# Fitting a nanobody to cytochrome b-c1 complex subunit 7

A tyrosine on a short stretch of helix is the landmark of this site, with greasy side chains on one hand and a pair of aspartates on the other. It belongs to our target, cytochrome b-c1 complex subunit 7 from Stramenopiles, and the binder is a nanobody. All structures and outcomes here come from computation, and no affinity has been measured.

Target: MIGALAKLYQRQVGKSLRQLGLRYDDALVEVAEVNKAVSWLGKEEKVARQRRLVRASDLSFKRAYLPEDIQAIQEPMNFYLDDKVEEVRKLGDERNKLTKW

Starting nanobody: QVQLQESGGGLVQAGGSLRLSCAASGSISRIIMMGWYRQAPGKEREFVATIILDDITDYADSVKGRFTISRDNAKNTVYLQMNSLKPEDTAVYYCAVPISPRHYRRGEAAYWGQGTQVTVSS

A model of the two together, with the target as the first chain:
């Protein structure tokens, strides 16, 4: 069951991401497919992503964490880019198939 | 496009220490997450350690307490301090940028270094 895999959500990395207000997808390496997927985000989502990254860097530099009530509303497991990256890859694969027919 | 170059490998006696370095160059924008993986002869490549920014770390159980990953973001360089080395730590060590931050333990990466040999004699 998905609940039996809850240790993914309780692993040390997930907790630490919450403490710095990061999501896993904020750490995706910016290769071409990821940059394309980021371009598909709404303007507010792009701004929010950038603000999370700046905030996390500042907290890390200060060796500080978000206040507990703010940590509680963070979404480290919101994979907001994963589906878009897969769609970019799917479109590239279909283009390659068509050029090879 | 990112190039990764490992250094610091070598031959060391059990109980000894080594410090591996990995220099990243040609970065497109920024690299948030980096990691270390290793592959012993006849075995699959396995996760060793990962770091996000210079703060968030995770380790394989087999190295926890003995290895420390750290990072100098100004130099875009990641380090692996390996203490209390055992013969079973003998492997080629690879620096990498994981392709999936949530599945970093799978040993799948967007960029790999060429590897550096670490040999621990008894």
């Amino acid at each position: 069951m998905i609940g039996a895999l809850a240790k993914l959500y309780q692993r040390q990395v997930g907790k630490s991401l919450r403490q710095l207000g990061l999501r896993y997808d904020d750490a995706l390496v910016e290769v071409a497919e990821v940059n394309k997927a980021v371009s598909w985000l709404g303007k507010e989502e792009k701004v929010a992503r950038q603000r999370r990254l700046v905030r996390a860097s500042d907290l890390s530099f200060k060796r500080a964490y978000l206040p507990e009530d703010i940590q509680a509303i963070q979404e480290p497991m919101n994979f907001y880019l994963d589906d878009k990256v897969e769609e970019v890859r799917k479109l590239g694969d279909e283009r390659n198939k068509l050029t090879k027919w | 496009q990112v190039q990764l170059q490992e250094s610091g490998g070598g031959l060391v006696q059990a109980g000894g220490s080594l410090r591996l370095s990995c220099a990243a160059s040609g970065s497109i924008s920024r690299i948030i997450m980096m990691g270390w993986y290793r592959q012993a002869p006849g075995k699959e490549r396995e996760f060793v350690a990962t770091i996000i920014l210079d703060d968030i770390t995770d380790y394989a159980d087999s190295v926890k307490g003995r290895f420390t990953i750290s990072r100098d973001n100004a130099k875009n360089t990641v380090y692996l301090q390996m203490n209390s080395l055992k013969p079973e730590d003998t492997a080629v060590y690879y620096c990498a940028v994981p392709i999936s931050p949530r599945h970093y333990r799978r040993g799948e990466a967007a960029y790999w270094g060429q590897g550096t040999q670490v040999t621990v004699s008894s």

Residues are numbered sequentially along each chain, without an antibody numbering scheme. The tyrosine is target Y24, and the nanobody's CDR3 loop meets it with P101 and R102. CDR2 lies against the helical target residues V13, S16, L17, L20, A56 and S60, while CDR1 reaches target A27, E30, Q50 and L53.

Each variant is made from, and compared with, the working design, meaning the best one so far.

## 1. D55T

Putting threonine at position 55 in CDR2 is predicted to impair binding. The aspartate packs against target L20 and hydrogen-bonds to target S60, whereas threonine only grazes those two and R63. Binder D58 also loses touch with target V13. Threonine can form hydrogen bonds, but its uncharged, branched side chain seems a poor stand-in for the carboxylate here.

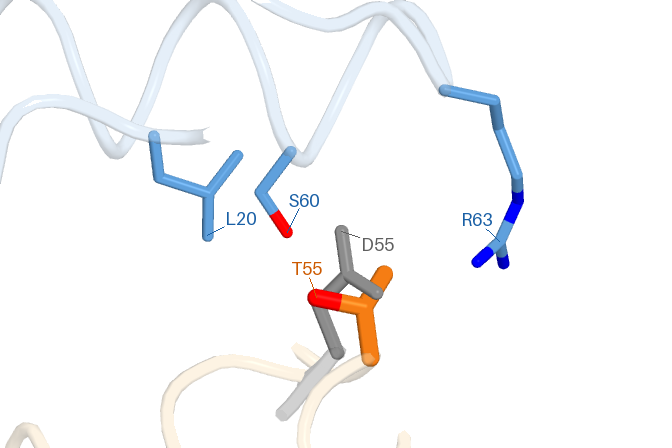
D55T beside target L20, S60 and R63, with the old side chain in gray, the new one in orange and target residues in blue. Dashes in these pictures mark polar contacts in a single prediction; the discussion ignores those that don't recur across predictions.

## 2. D54N

D54N, one step along CDR2, comes out far behind in the prediction. The aspartate hydrogen-bonds to target S60, and with asparagine the nanobody cannot be placed with confidence. The two side chains are almost the same shape, so the missing charge is a likely cause, especially with target R63 nearby.

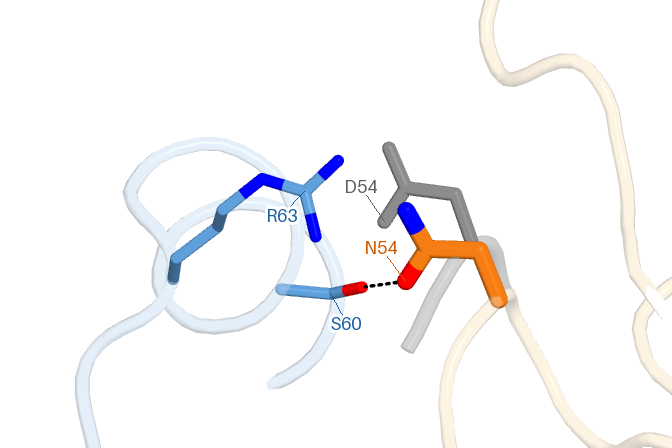
D54N with target S60 and R63.

## 3. P101M

In CDR3, P101M brings a large predicted loss. Proline rests against target Y24, A27 and L28, while the methionine variant has no reliable binding pose. Proline offers a compact nonpolar surface and restricts the backbone, and a long, flexible side chain may give up both advantages.

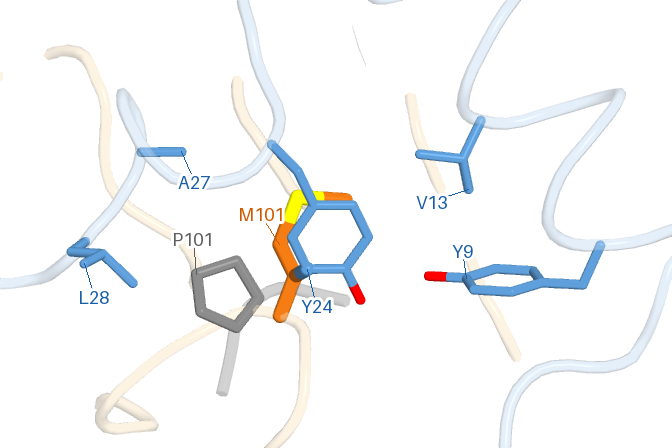
P101M among target Y9, V13, Y24, A27 and L28.

## 4. P101L

Leucine at the same position also falls far behind in the prediction. Again no trustworthy pose emerges to replace proline's fit against target Y24, A27 and L28. Leucine and methionine are both hydrophobic, which suggests that greasiness alone does not satisfy this spot.

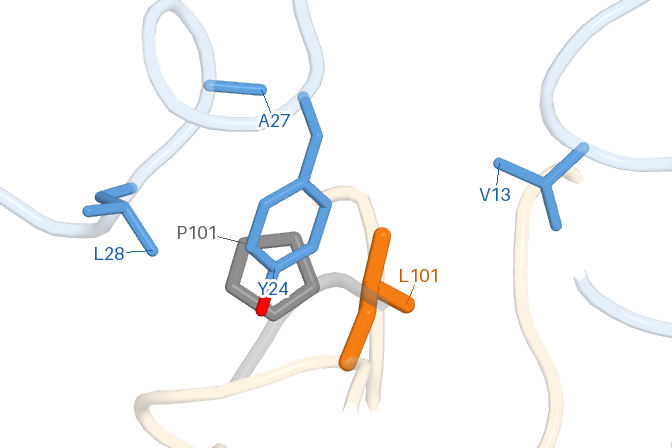
P101L near target V13, Y24, A27 and L28.

## 5. S100G

S100G, in CDR3, is predicted to improve binding. The serine has no steady contact with the target, and glycine merely brushes target A27 and L28, but the surrounding loop gains a good deal. Binder I99 forms a backbone-to-backbone hydrogen bond with target V29, binder A110 packs on that same valine, and binder R102 adds a salt bridge to target D25. In exchange, binder D58 lets go of target V13, and binder P101 of target L28.

Glycine takes little room and allows backbone angles that other residues resist, so it probably lets the loop settle more closely. S100G is carried into the working design.

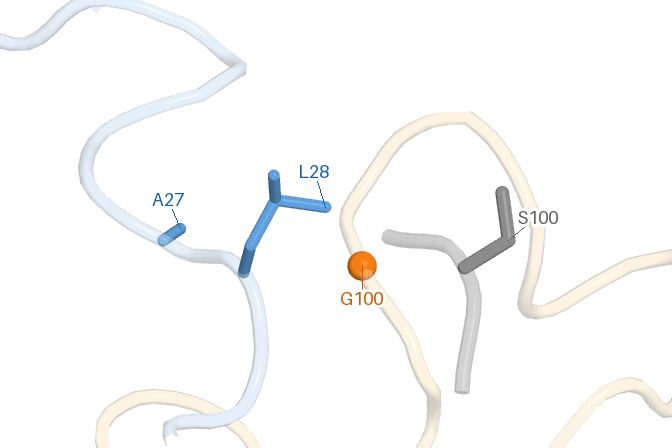
S100G by target A27 and L28, with the old binder laid onto the new pose.

## 6. R105Y

Replacing R105 in CDR3 with tyrosine is predicted to impair binding severely. In the working design, the arginine packs on target Y9. Tyrosine keeps that contact and adds target A6, so the contacts do not explain the loss.

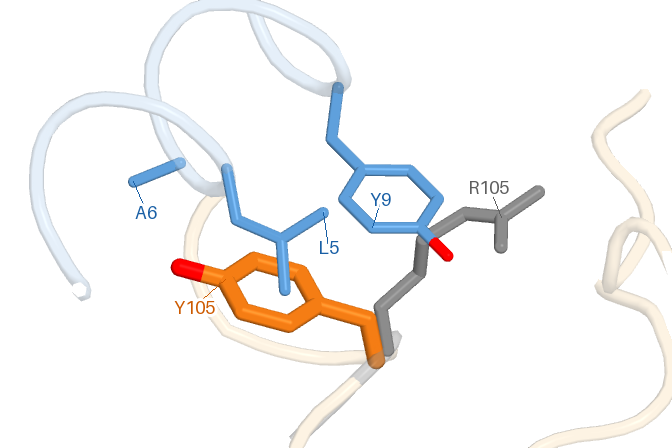
R105Y alongside target L5, A6 and Y9.

## 7. R30Y

The CDR1 substitution R30Y produces a large predicted loss. The arginine lightly touches target E30, Q50 and L53, while tyrosine packs on target S57 and S60 in a shifted pose. Binder L53 trades target A56 for S16, binder I56 leaves target L17 and picks up Y9 and V13, and binder D54 loses its hydrogen bond to target S60. A flexible positive side chain may suit the polar patch around target E30 better than a rigid ring.

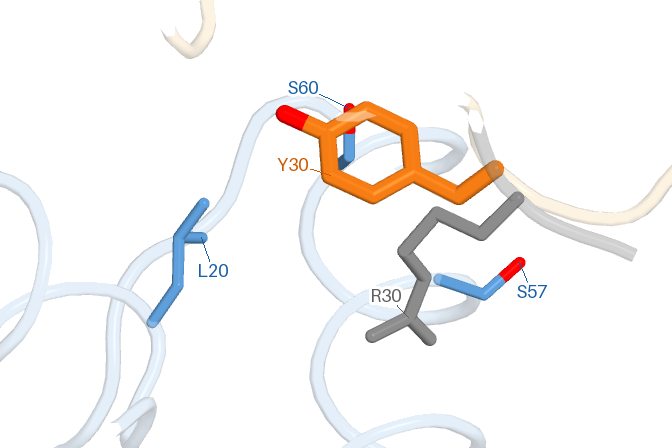
R30Y with target L20, S57 and S60, the old binder overlaid on the new pose.

## 8. P98M

With P98M in CDR3, the design comes out far behind in the prediction. The proline only skims target V29, yet methionine leaves the complex without a dependable pose. So little direct contact is at stake that proline's role is probably to shape the loop.

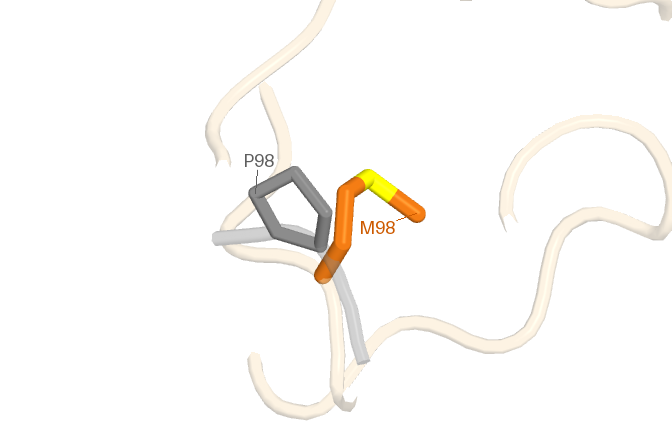
P98M, with no target residue close enough to draw.

## 9. A110D

A110D, toward the end of CDR3, is a large predicted loss. Alanine packs on target V29, whereas aspartate finds no stable partner and the pose moves. Binder M33 now meets target V13 and A27, and binder Y37 meets target Y9. Meanwhile, binder D54 loses its bond to target S60, and binder I56 comes off target S16 and L17. A charged group is costly to bury against valine, which could account for the rearrangement.

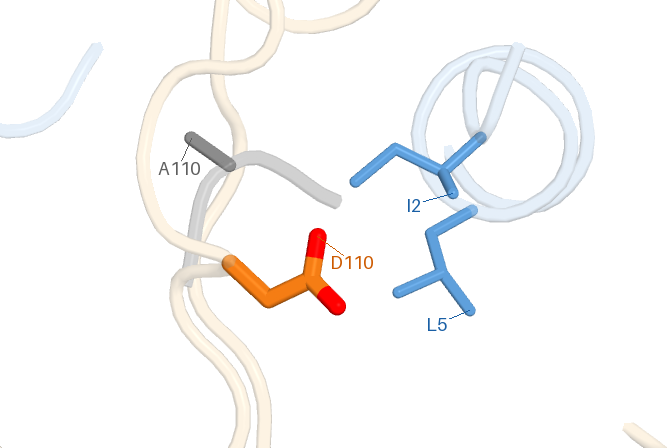
A110D near target I2 and L5, with the old binder placed on the new pose.

## 10. P101L

Tried again, now with glycine at position 100, P101L comes out behind in the prediction, though less drastically than before. This time there is a pose to inspect. Leucine keeps proline's contacts with target Y24 and A27 and extends to target V13 and L17. However, binder I56 loses target L17, and binder Y104 loses target V13. The larger side chain appears to take over surface that its neighbors already cover.

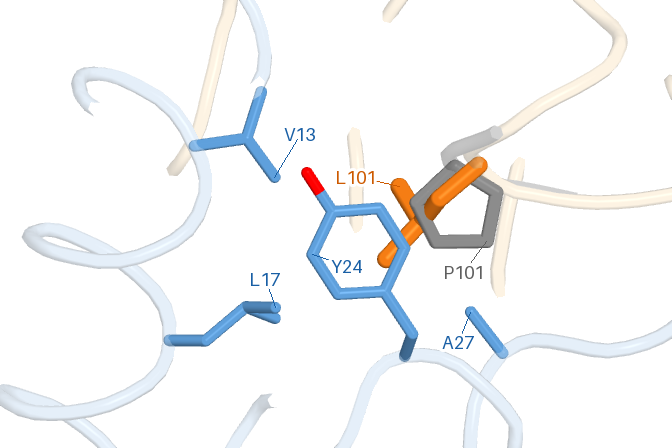
P101L against target V13, L17, Y24 and A27.

## 11. A110Q

Glutamine in place of A110 is predicted to impair binding. It holds alanine's contact with target V29 and reaches target V31 too, but binder Y111 no longer packs on that second valine. Taken with the aspartate result, this suggests that a small nonpolar residue suits the position better than a larger polar one.

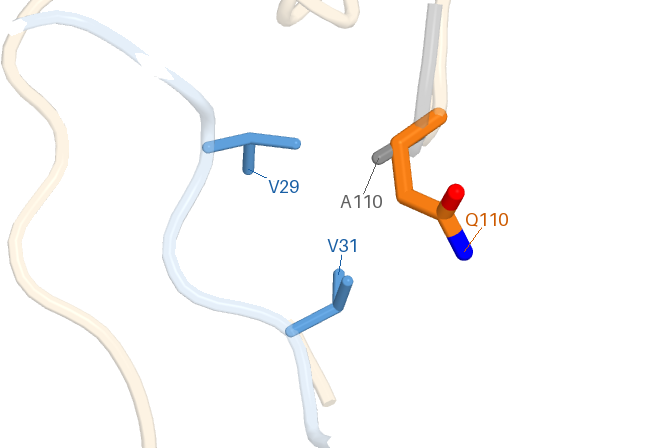
A110Q next to target V29 and V31.

## 12. R105W

R105W registers a predicted loss. Tryptophan packs on target Y9 just as arginine does, so the contacts offer no explanation. The setback is milder than with tyrosine, but neither aromatic ring matches the arginine.

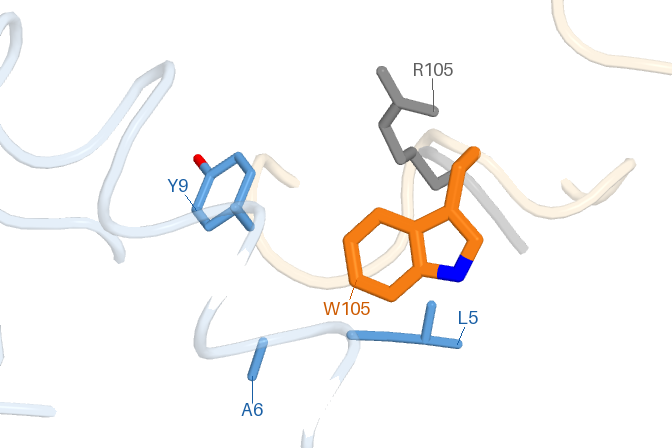
R105W beside target L5, A6 and Y9.

## 13. I56N

Back in CDR2, I56N is predicted to impair binding sharply. Isoleucine lies across target S16, L17 and L20, and the asparagine variant cannot be docked with any certainty. Two leucines make this a largely hydrophobic helix face, where a polar amide would probably shed water and get little in return.

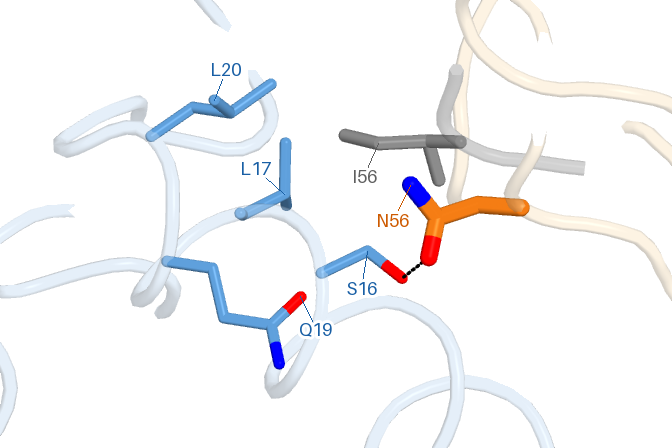
I56N with target S16, L17, Q19 and L20.

## 14. R105M

The prediction puts R105M far behind the working design. Methionine fails to hold arginine's contact with target Y9. That cannot be the whole story, since tyrosine and tryptophan keep the contact and also lose ground. All three remove a positive charge, which may matter for the loop or for its fit against the target's ring.

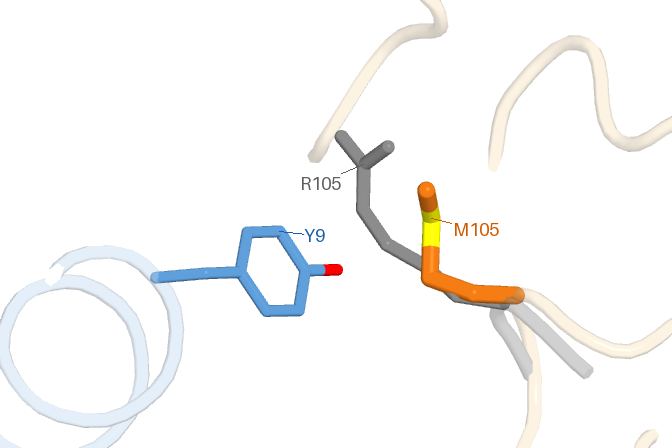
R105M and target Y9.

## 15. I28H

In CDR1, I28H comes out behind in the prediction. Isoleucine makes glancing contact with target V29 and E30, and histidine makes none that lasts. Even at the rim of the interface, a nonpolar side chain may contribute some packing or help support its own loop.

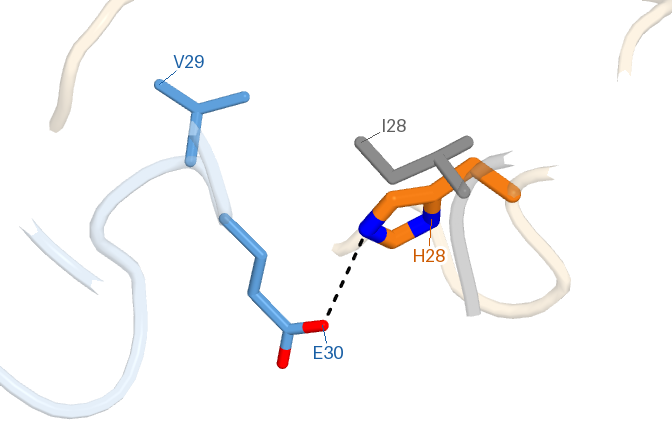
I28H near target V29 and E30.

## 16. P98L

Leucine at position 98 gives a large predicted loss. As with methionine, proline's faint contact with target V29 gives way to a complex with no convincing pose. Two hydrophobic replacements with the same result strengthen the inference that CDR3 relies on proline's constrained backbone here.

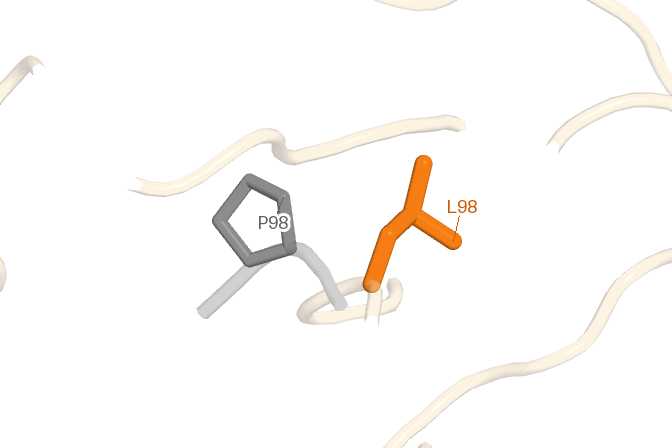
P98L, with no target residue within drawing range.

## 17. P101D

P101D is predicted to impair binding heavily. Proline packs on target Y24 and A27, while the aspartate variant yields no reliable arrangement. Like methionine and leucine, aspartate lacks the compact ring that seems to fit here, and it also brings a charge to a mostly nonpolar surface.

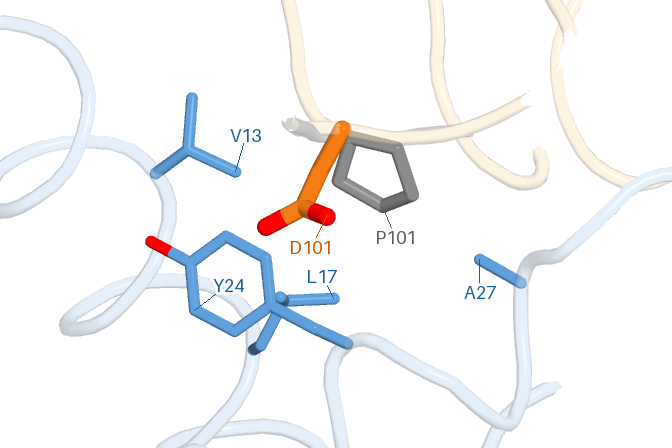
P101D among target V13, L17, Y24 and A27, with the variant laid onto the earlier design's pose.

## 18. I52Y

The CDR2 substitution I52Y lands far behind in the prediction. Isoleucine sits in light contact with target V13 and L17, whereas tyrosine packs on target Y9, V13 and S16 in a displaced pose. Binder I56 leaves target S16 and gains Y9, Q12 and V13. Binder L53 loses target A56, and binder D54 loses its hydrogen bond to target S60. The ring is probably too bulky for CDR2 to keep its seat.

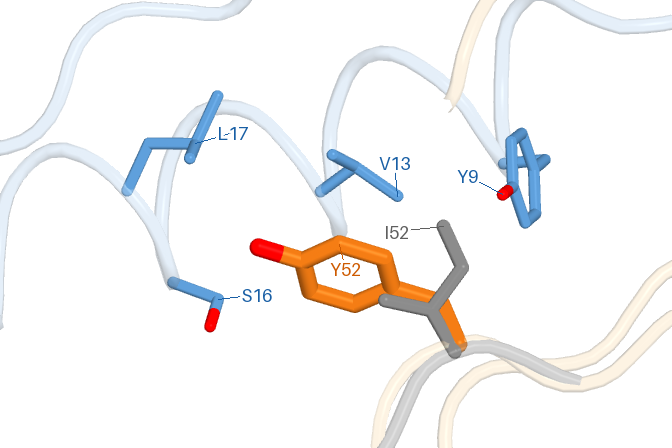
I52Y with target Y9, V13, S16 and L17, the old binder superimposed on the new pose.

## 19. I99L

I99L, in CDR3, comes out ahead in the prediction. Leucine keeps the backbone-to-backbone hydrogen bond that isoleucine makes with target V29, and binder D58 regains its contact with target V13. Moving the side chain's branch away from the backbone may ease the loop's fit, although the contacts give only a partial explanation. I99L joins the working design.

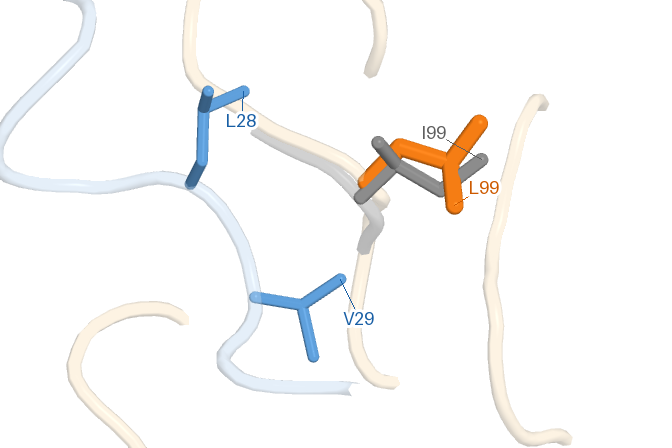
I99L beside target L28 and V29.

## The best design

The best design overall combines S100G+I99L. It comes out ahead of the starting nanobody in the prediction, and its interface is modelled with confidence.

Final nanobody: QVQLQESGGGLVQAGGSLRLSCAASGSISRIIMMGWYRQAPGKEREFVATIILDDITDYADSVKGRFTISRDNAKNTVYLQMNSLKPEDTAVYYCAVPLGPRHYRRGEAAYWGQGTQVTVSS

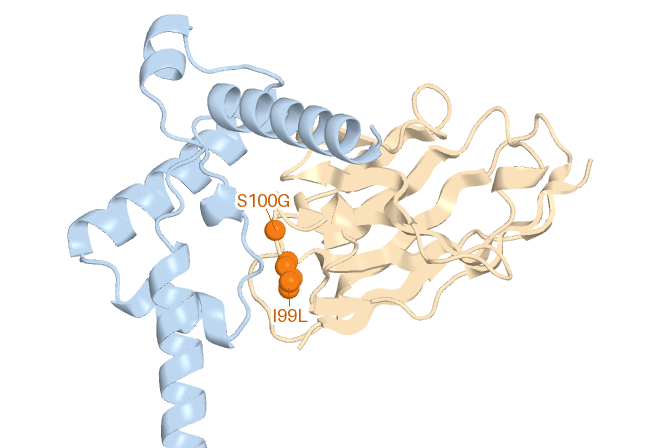
The whole final complex, with the target in pale blue, the binder in pale orange and the side chains that differ from the start as orange spheres.

## What this target wants from a binder

The predictions favor a CDR3 that lies close along the target from Y24 to V31. Binder G100 appears to allow that fit, with L99 bonding through its backbone to target V29. Proline is preferred at 98, probably for loop shape, and at 101, where it packs on target Y24 and A27. Binder R102 rests on target Y24 and F79 and forms salt bridges with target D25 and D82. Binder V97 and a small A110 cover target V29, leaving target V31 to binder Y111. Arginine is also favored at 105, for reasons that remain unclear.

In CDR2, the predictions favor hydrophobic I56 against target S16, L17 and L20, and aspartates at 54 and 55. Both aspartates hydrogen-bond to target S60, and D54 also pairs with target R63. In CDR1, they favor keeping I28 and R30. That arginine forms a salt bridge with target E30 and a hydrogen bond with target Q50, despite the like charge of target R49 nearby.

The changes to avoid, by these predictions, are replacing either proline, removing the CDR2 negative charges, putting polar groups at 56 or 110, and adding bulky rings at 30 or 52. A side chain that touches more of the target can still be a predicted loss when it displaces its neighbors.